# A minibinder against a Burkholderia DUF3562 protein

The surface this binder covers on its target, a DUF3562 domain-containing protein from Burkholderia, is made of two helical stretches and their neighboring loops. A tyrosine and several aliphatic side chains form a hydrophobic patch, bordered by arginines and aspartates. The 89-residue minibinder lies across it, mainly through helices 1 and 5.

Target sequence: MHHDMLFDSLLAAARRRSITEGELMHMLDDEIARLADGARVHDYLRVIAIRRVRERLASHARAADAAHARRSGAR

Starting binder: SDEEKEEKASMAIDAMLDFFENAPVPEKTAKAVKKLAKIPLKTRKARRKVAKGLLKLIKENPQVEKMLKGELKKIYKKAIKALKEYVAQ

Predicted structure:
């Protein structure tokens, strides 16, 4: 089920960061697998995975901004 | 087991935060969700606090459930049940 409200929202966020739908789905599949490996409760895995990928997109943007600022700033 | 119960609560909390972070809710509700999302789920007390906060927001925002369809709606309802059961302990 790739086209629900949560996935569509995530896809919009990914596209603002020039991440393709294919790349996003790979990230999501990886996160689902990681969560499934470590969890006894599987009821919410895809919903949680979408949230975790969204957090990664935000974290990646902050890291890129920090790296850019470091390169631009004085030492 | 107790670890499974805490894991179930943490996962239901995480799922519900995702629903509310992407739902059409008033700004006041969105701010409350951000505050709850910042609370680390390291202790039973923290999980109970966040679960109670989410249950209040769920009650105040019936439109969130109504907009959901199919599998997402089933997961949303299951998460509500899990939060209520956790808080009742």
């Amino acid at each position: 089920m790739h086209h629900d409200m949560l996935f569509d929202s995530l896809l919009a966020a990914a596209r603002r960061r020039s991440i393709t739908e294919g790349e996003l789905m790979h990230m999501l599949d990886d996160e689902i697998a990681r969560l499934a490996d470590g969890a006894r409760v599987h009821d919410y895995l895809r919903v949680i995975a979408i949230r975790r990928v969204r957090e990664r997109l935000a974290s990646h943007a902050r890291a890129a901004d920090a790296a850019h600022a470091r390169r631009s700033g004085a030492r | 087991s107790d670890e499974e119960k805490e894991e179930k609560a943490s996962m239901a909390i995480d799922a519900m935060l995702d629903f509310f972070e992407n739902a059409p809710v008033p700004e006041k509700t969105a701010k409350a969700v951000k505050k709850l999302a910042k609370i680390p789920l390291k202790t039973r007390k923290a999980r109970r606090k966040v679960a109670k906060g989410l249950l209040k927001l769920i009650k105040e925002n019936p439109q969130v459930e109504k907009m959901l369809k199919g599998e997402l709606k089933k997961i949303y309802k299951k998460a509500i049940k899990a939060l209520k059961e956790y808080v009742a302990q």

Every structure and binding outcome here is computed by a model, and none is measured. Each step alters the reference, the best design so far, and its substitutions carry forward only if it comes out ahead. Residues belong to the binder unless marked as the target's.

## Helix 1 along the hydrophobic patch

Step 1, M11I/D14E, comes out far behind the starting design in the prediction. M11 lies against target A39, V41, Y44 and I48, while D14 forms salt bridges with target R51 and R52. The variant cannot be placed reliably on the target. Isoleucine branches close to the backbone and may fit poorly where flexible methionine reaches across the patch, although the two substitutions are not separated here.

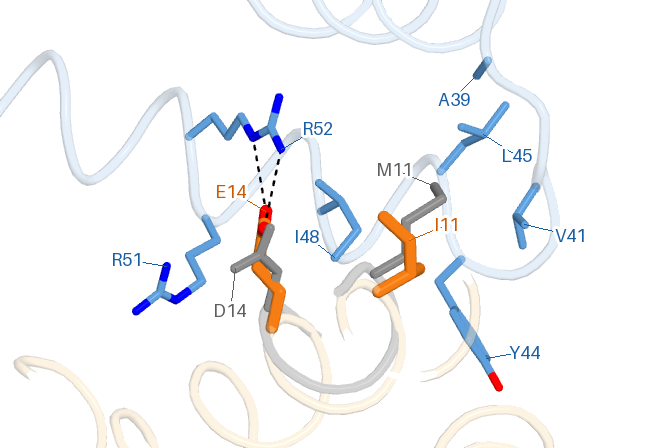
M11I/D14E near target Y44, I48, R51 and R52, with old side chains in gray, new ones in orange and target residues in blue. Here and below, any dashes link polar atoms that lie close in one sampled model; some don't hold up in repeat predictions, and the text doesn't count them.

Step 2, E4Y/M11K, is predicted to stabilize the complex greatly and becomes the reference. E4 only grazes target V41, whereas Y4 rests against target R40 and V41. K11 loses target A39 but keeps methionine's other partners and adds a hydrogen bond to the backbone of target V41. Lysine's unbranched chain can pack much like methionine's while offering a polar tip. Either substitution could supply the gain.

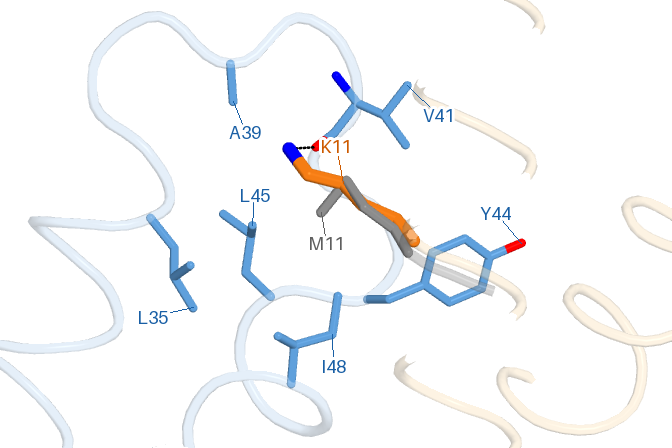
M11K beside target A39, V41, Y44 and I48.

In step 3, the predicted effect of D14E/N22F is positive, and both are kept. The longer E14 pairs with target R51 and R52, where D14 in the preceding reference reaches only the first. F22 trades hydrogen bonds to target S9 and R54 for packing against target M5, L6 and S9. Better charge pairing, broader hydrophobic cover or both seem to outweigh the costs: K11 loses its hydrogen bond, M67 and L68 leave target M5, and E21 comes near the like-charged target E55.

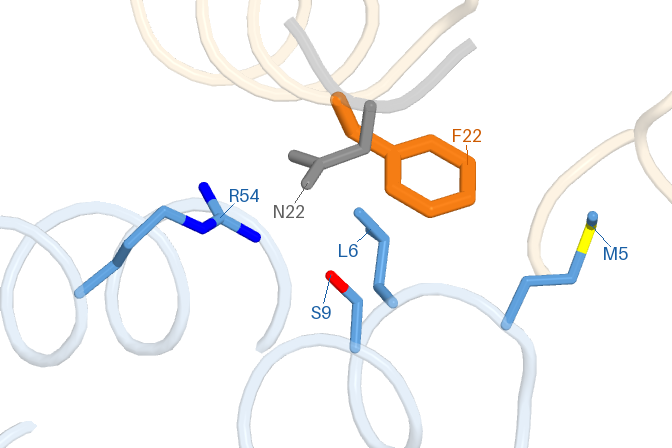
N22F with target M5, L6, S9 and R54.

## The target's R40–Y44 loop and the helices beside it

Step 4, E7M/K8L, is predicted to destabilize the complex severely. E7 forms a salt bridge with target R40 and hydrogen bonds to the backbone of target R40 and V41, while K8 hardly meets the target. No dependable binding arrangement emerges. Methionine can replace none of these polar bonds, which is a plausible cause.

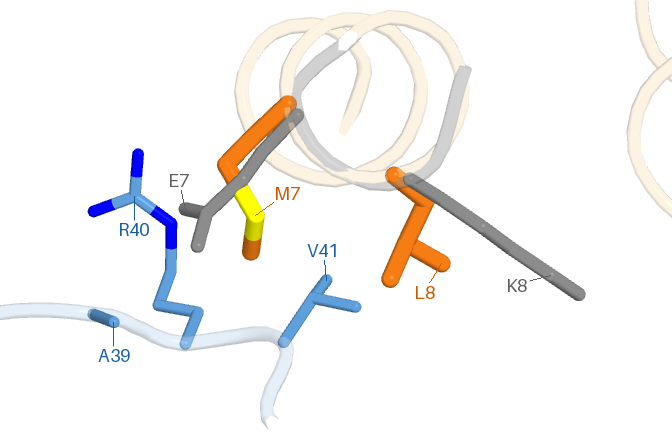
E7M/K8L overlaid on the reference pose, near target A39, R40 and V41.

Step 5 introduces K8R/A12L, with a strongly negative predicted effect. K8 only brushes target V41 and Y44, but A12 sits directly against that tyrosine. The variant's placement is uncertain, so it is only an inference that leucine crowds a space suited to a methyl group.

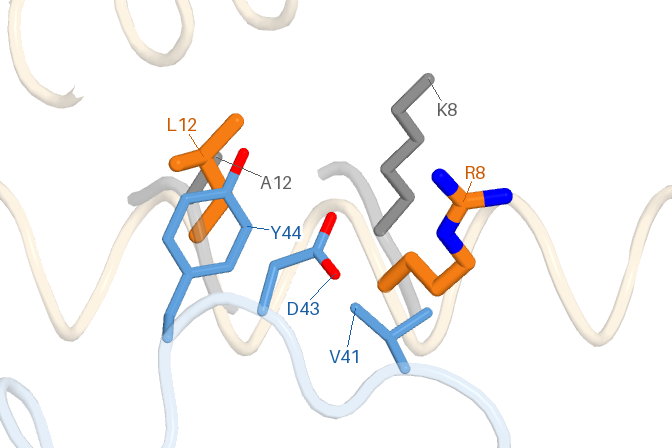
K8R/A12L overlaid on the reference pose, beside target V41, D43 and Y44.

With A15V/L72Y, step 6 falls far behind in the prediction. A15 contacts target Y44 and V47, and L72, on helix 5, contacts target D4 and L6. The model finds no convincing fit for the variant. Both substitutions add bulk at existing contacts, so either might hold the helices away from the surface.

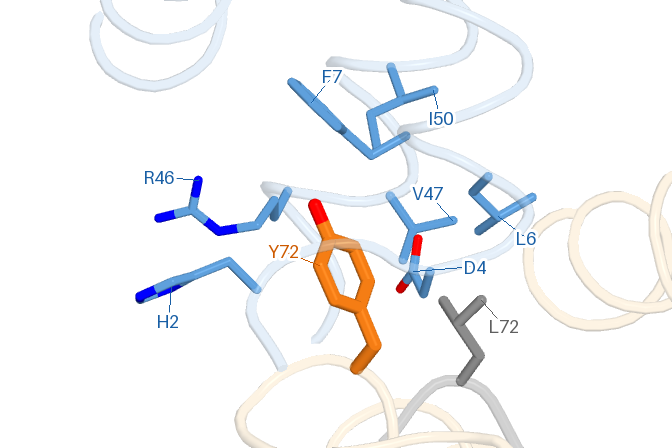
L72Y among target D4, L6, F7, R46 and V47.

The predicted effect of step 7, A12M/A37Q, is large and negative. A37, on helix 2, has only a glancing contact with target R51, so crowding between M12 and target Y44 is the simpler explanation. There is no trustworthy model of the new contacts to confirm it.

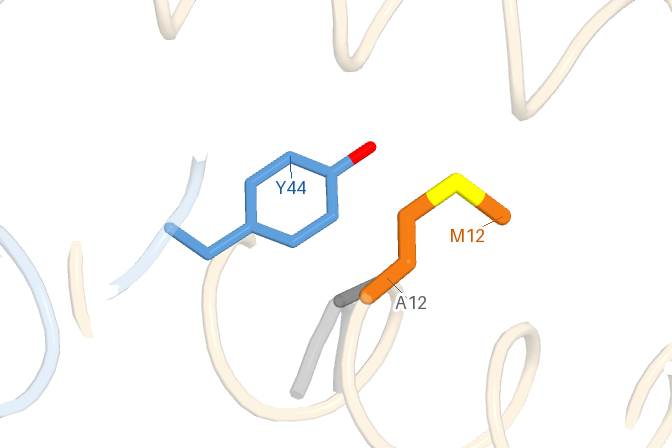
A12M next to target Y44.

Step 8, E7F/A12I, is predicted to destabilize the complex greatly, and its binding position is unresolved. Phenylalanine removes the carboxylate that holds target R40 and V41, and isoleucine puts a branched side chain against target Y44. Either could be enough. The step 3 design remains the reference.

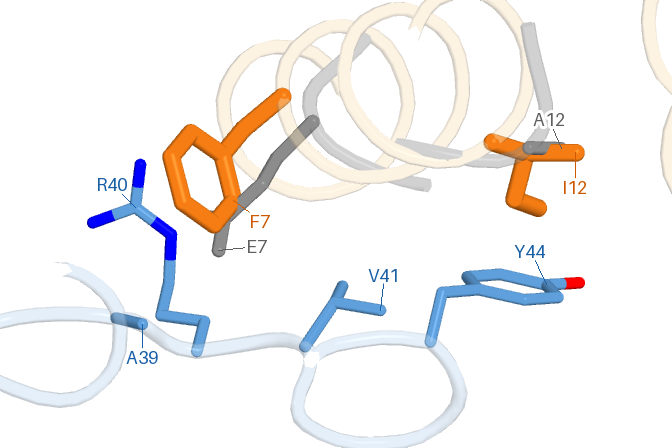
E7F/A12I overlaid on the reference pose, with target A39, R40, V41 and Y44.

## Around target L6 and R51

Step 9, E21D/L72M, comes out far behind in the prediction. The shorter D21 no longer sits close to target E55, but it also loses the salt bridge to target R51. M72 keeps target D4 and exchanges target L6 for V47. Elsewhere, L17 comes off target R51, and D18 loses its salt bridge to target R54. The penalty may be the sum of these losses.

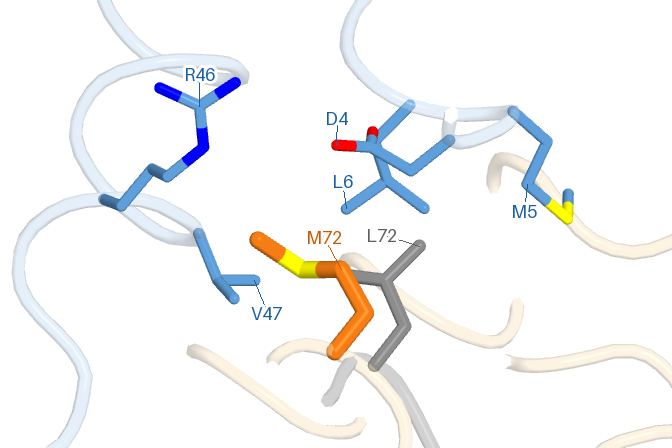
L72M near target D4, L6 and V47.

Step 10, D18A/E71S, comes out ahead in the prediction and becomes the reference. D18 touches target V47 and R51 and pairs with target R54, whereas A18 keeps only target R51. S71, on helix 5, grazes target M1, where E71 has no steady partner. K78 gains a salt bridge to target D43, and A15 loses target V47. These contacts do not readily explain the gain. Possibly alanine avoids the cost of stripping water from a carboxylate beside hydrophobic residues.

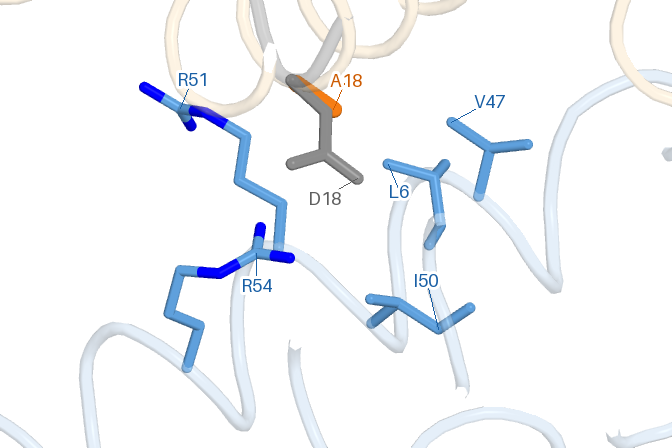
D18A with target L6, V47, R51 and R54.

For step 11, A18N/F22N, the predicted effect is negative. N18 contacts target L6, V47 and R51, and hydrogen bonds to target R54 and the backbone of target V47. N22 bonds to target S9 and still touches target L6, but gives up target M5. K11, A15 and L68 also recover earlier contacts. A busier interface need not be a better one: polar groups must give up bonds to water, and their new bonds may not repay the loss of the phenyl ring.

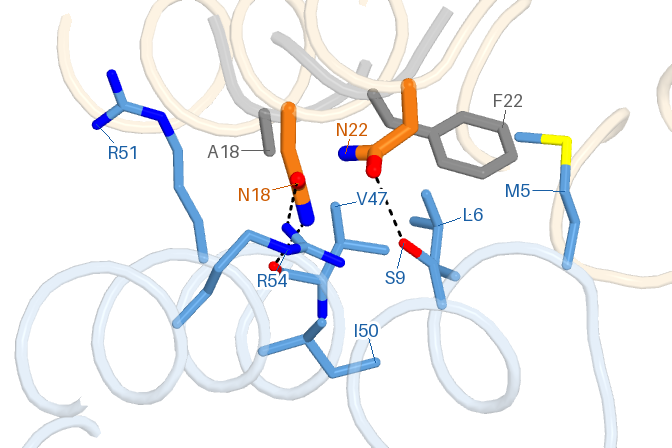
A18N/F22N near target M5, L6, S9, V47, R51 and R54.

## The charged border and the patch within it

Step 12, E3P/K11M, comes out about level in the prediction, so the reference stays. P3 loses the salt bridge that E3 makes with target R40, and M11 covers target V41, Y44 and I48 just as K11 does. Unless opposing effects cancel, this suggests that the E3 bridge is dispensable and that position 11 contributes through packing more than charge.

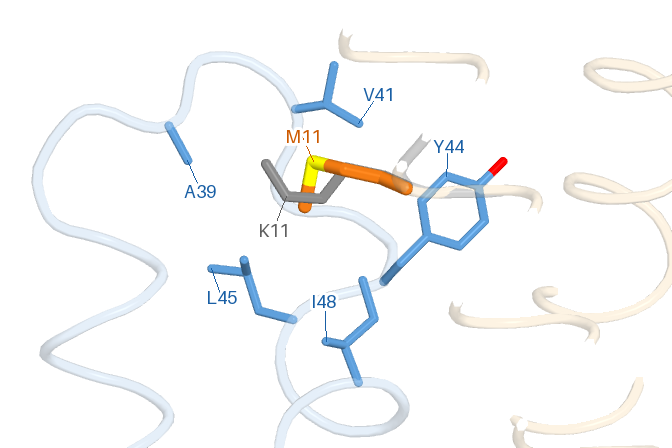
K11M beside target V41, Y44 and I48.

In step 13, A18R/K78H is predicted to destabilize the complex sharply. A18 lies against target R51, while K78, on helix 5, lies against target Y44 and pairs with target D43. The variant has no reliable pose. Arginine would bring bulk and positive charge to an already positive region, and histidine, shorter and mostly neutral, would probably lose the salt bridge.

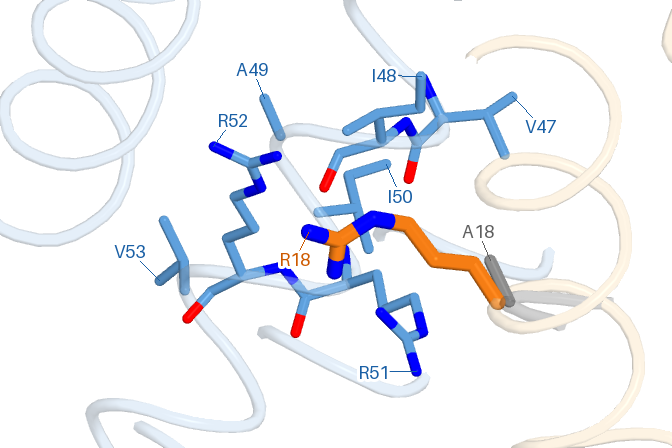
A18R overlaid on the reference pose, near target V47, I50 and R51.

Step 14, Y4P/E14K, has a strongly negative predicted effect. In the reference, Y4 touches target V41 and E14 pairs with target R51 and R52. The new contacts cannot be modelled with confidence, but lysine would turn that attraction into repulsion, and proline removes the ring and may disturb the start of helix 1.

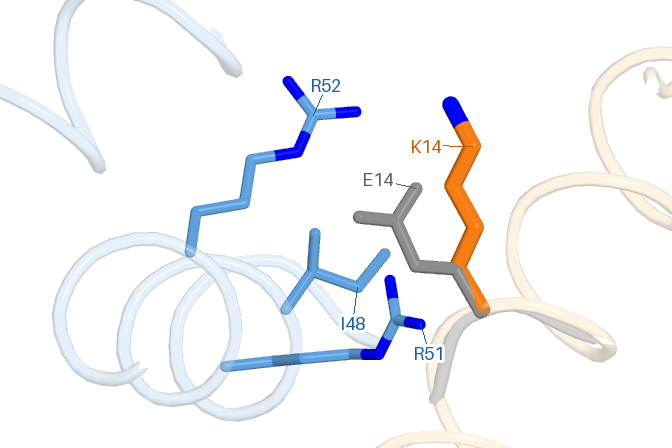
E14K overlaid on the reference pose, facing target I48, R51 and R52.

A15I/L72H puts step 15 far behind in the prediction. I15 keeps target Y44 and adds target I48, while H72 retains leucine's partners, target D4 and L6. The losses lie toward the start of helix 1: E3 and E7 lose, respectively, a salt bridge and a backbone hydrogen bond to target R40, and Y4 leaves target V41. The larger I15 may lever the helix off the loop, though the more polar H72 could also contribute.

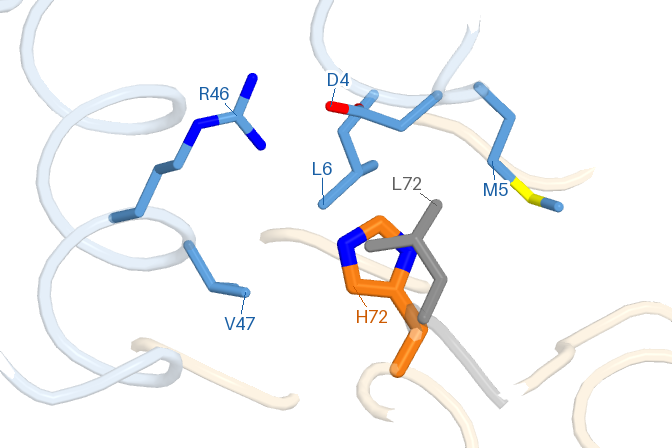
L72H near target D4, L6 and V47.

Step 16, E14T/K78Y, is predicted to destabilize the complex greatly, and the model cannot settle on a placement. The substitutions remove the charges that pair with target R51 and R52 on one side of the patch and target D43 on the other. Losing that complementarity is a likely cause, with each position's share unknown.

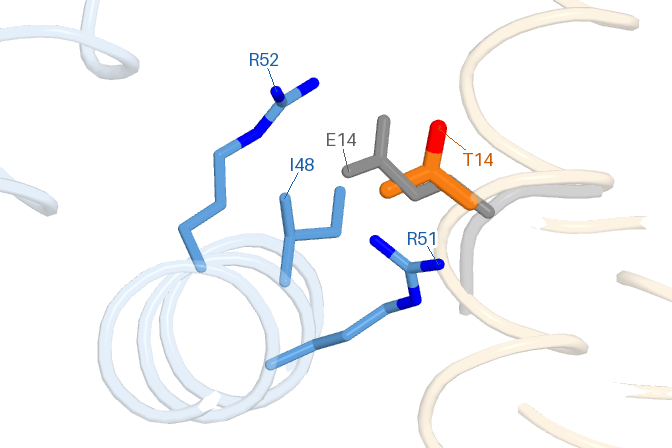
E14T beside target I48, R51 and R52.

## The whole interface

The best design is the one from step 10, far ahead of the start in the prediction. It carries E4Y/M11K, D14E/N22F and D18A/E71S.

Final binder: SDEYKEEKASKAIEAMLAFFEFAPVPEKTAKAVKKLAKIPLKTRKARRKVAKGLLKLIKENPQVEKMLKGSLKKIYKKAIKALKEYVAQ

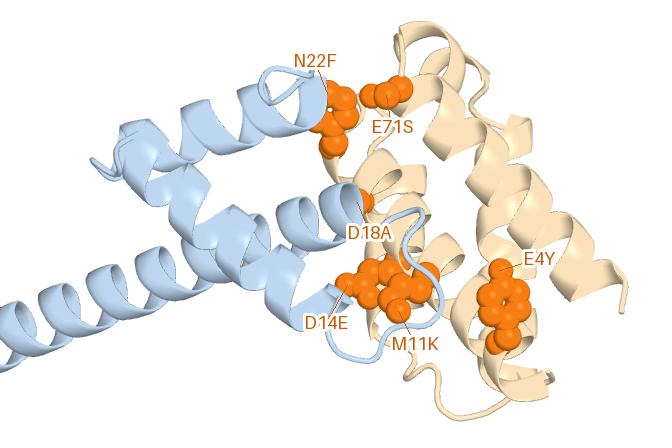
The final complex, with the target in pale blue, the binder in pale orange and side chains that differ from the start as orange spheres.

Because the substitutions come in pairs, preferences at single positions are inferences. Over the hydrophobic patch, the predictions favor close packing, with alanine at 12 and 15 against target Y44 and at 18 against target R51. Position 11 suits a long, unbranched side chain, either lysine or methionine. Aromatic residues at 4 and 22, covering target V41 at one end and target M5 and L6 at the other, accompany predicted gains. Leucine is favored at 72, while L17, F19, I75 and A79 supply further packing but are untested.

Around the border, the predictions favor complementary charges with enough reach: E7 at the target's R40–V41 loop, E14 and E21 at the target's R51–R52 pair, and K78 at target D43. They disfavor variants that remove or reverse these charges, shorten E21, branch the side chain at 11, or add bulk at 12, 15 or 18.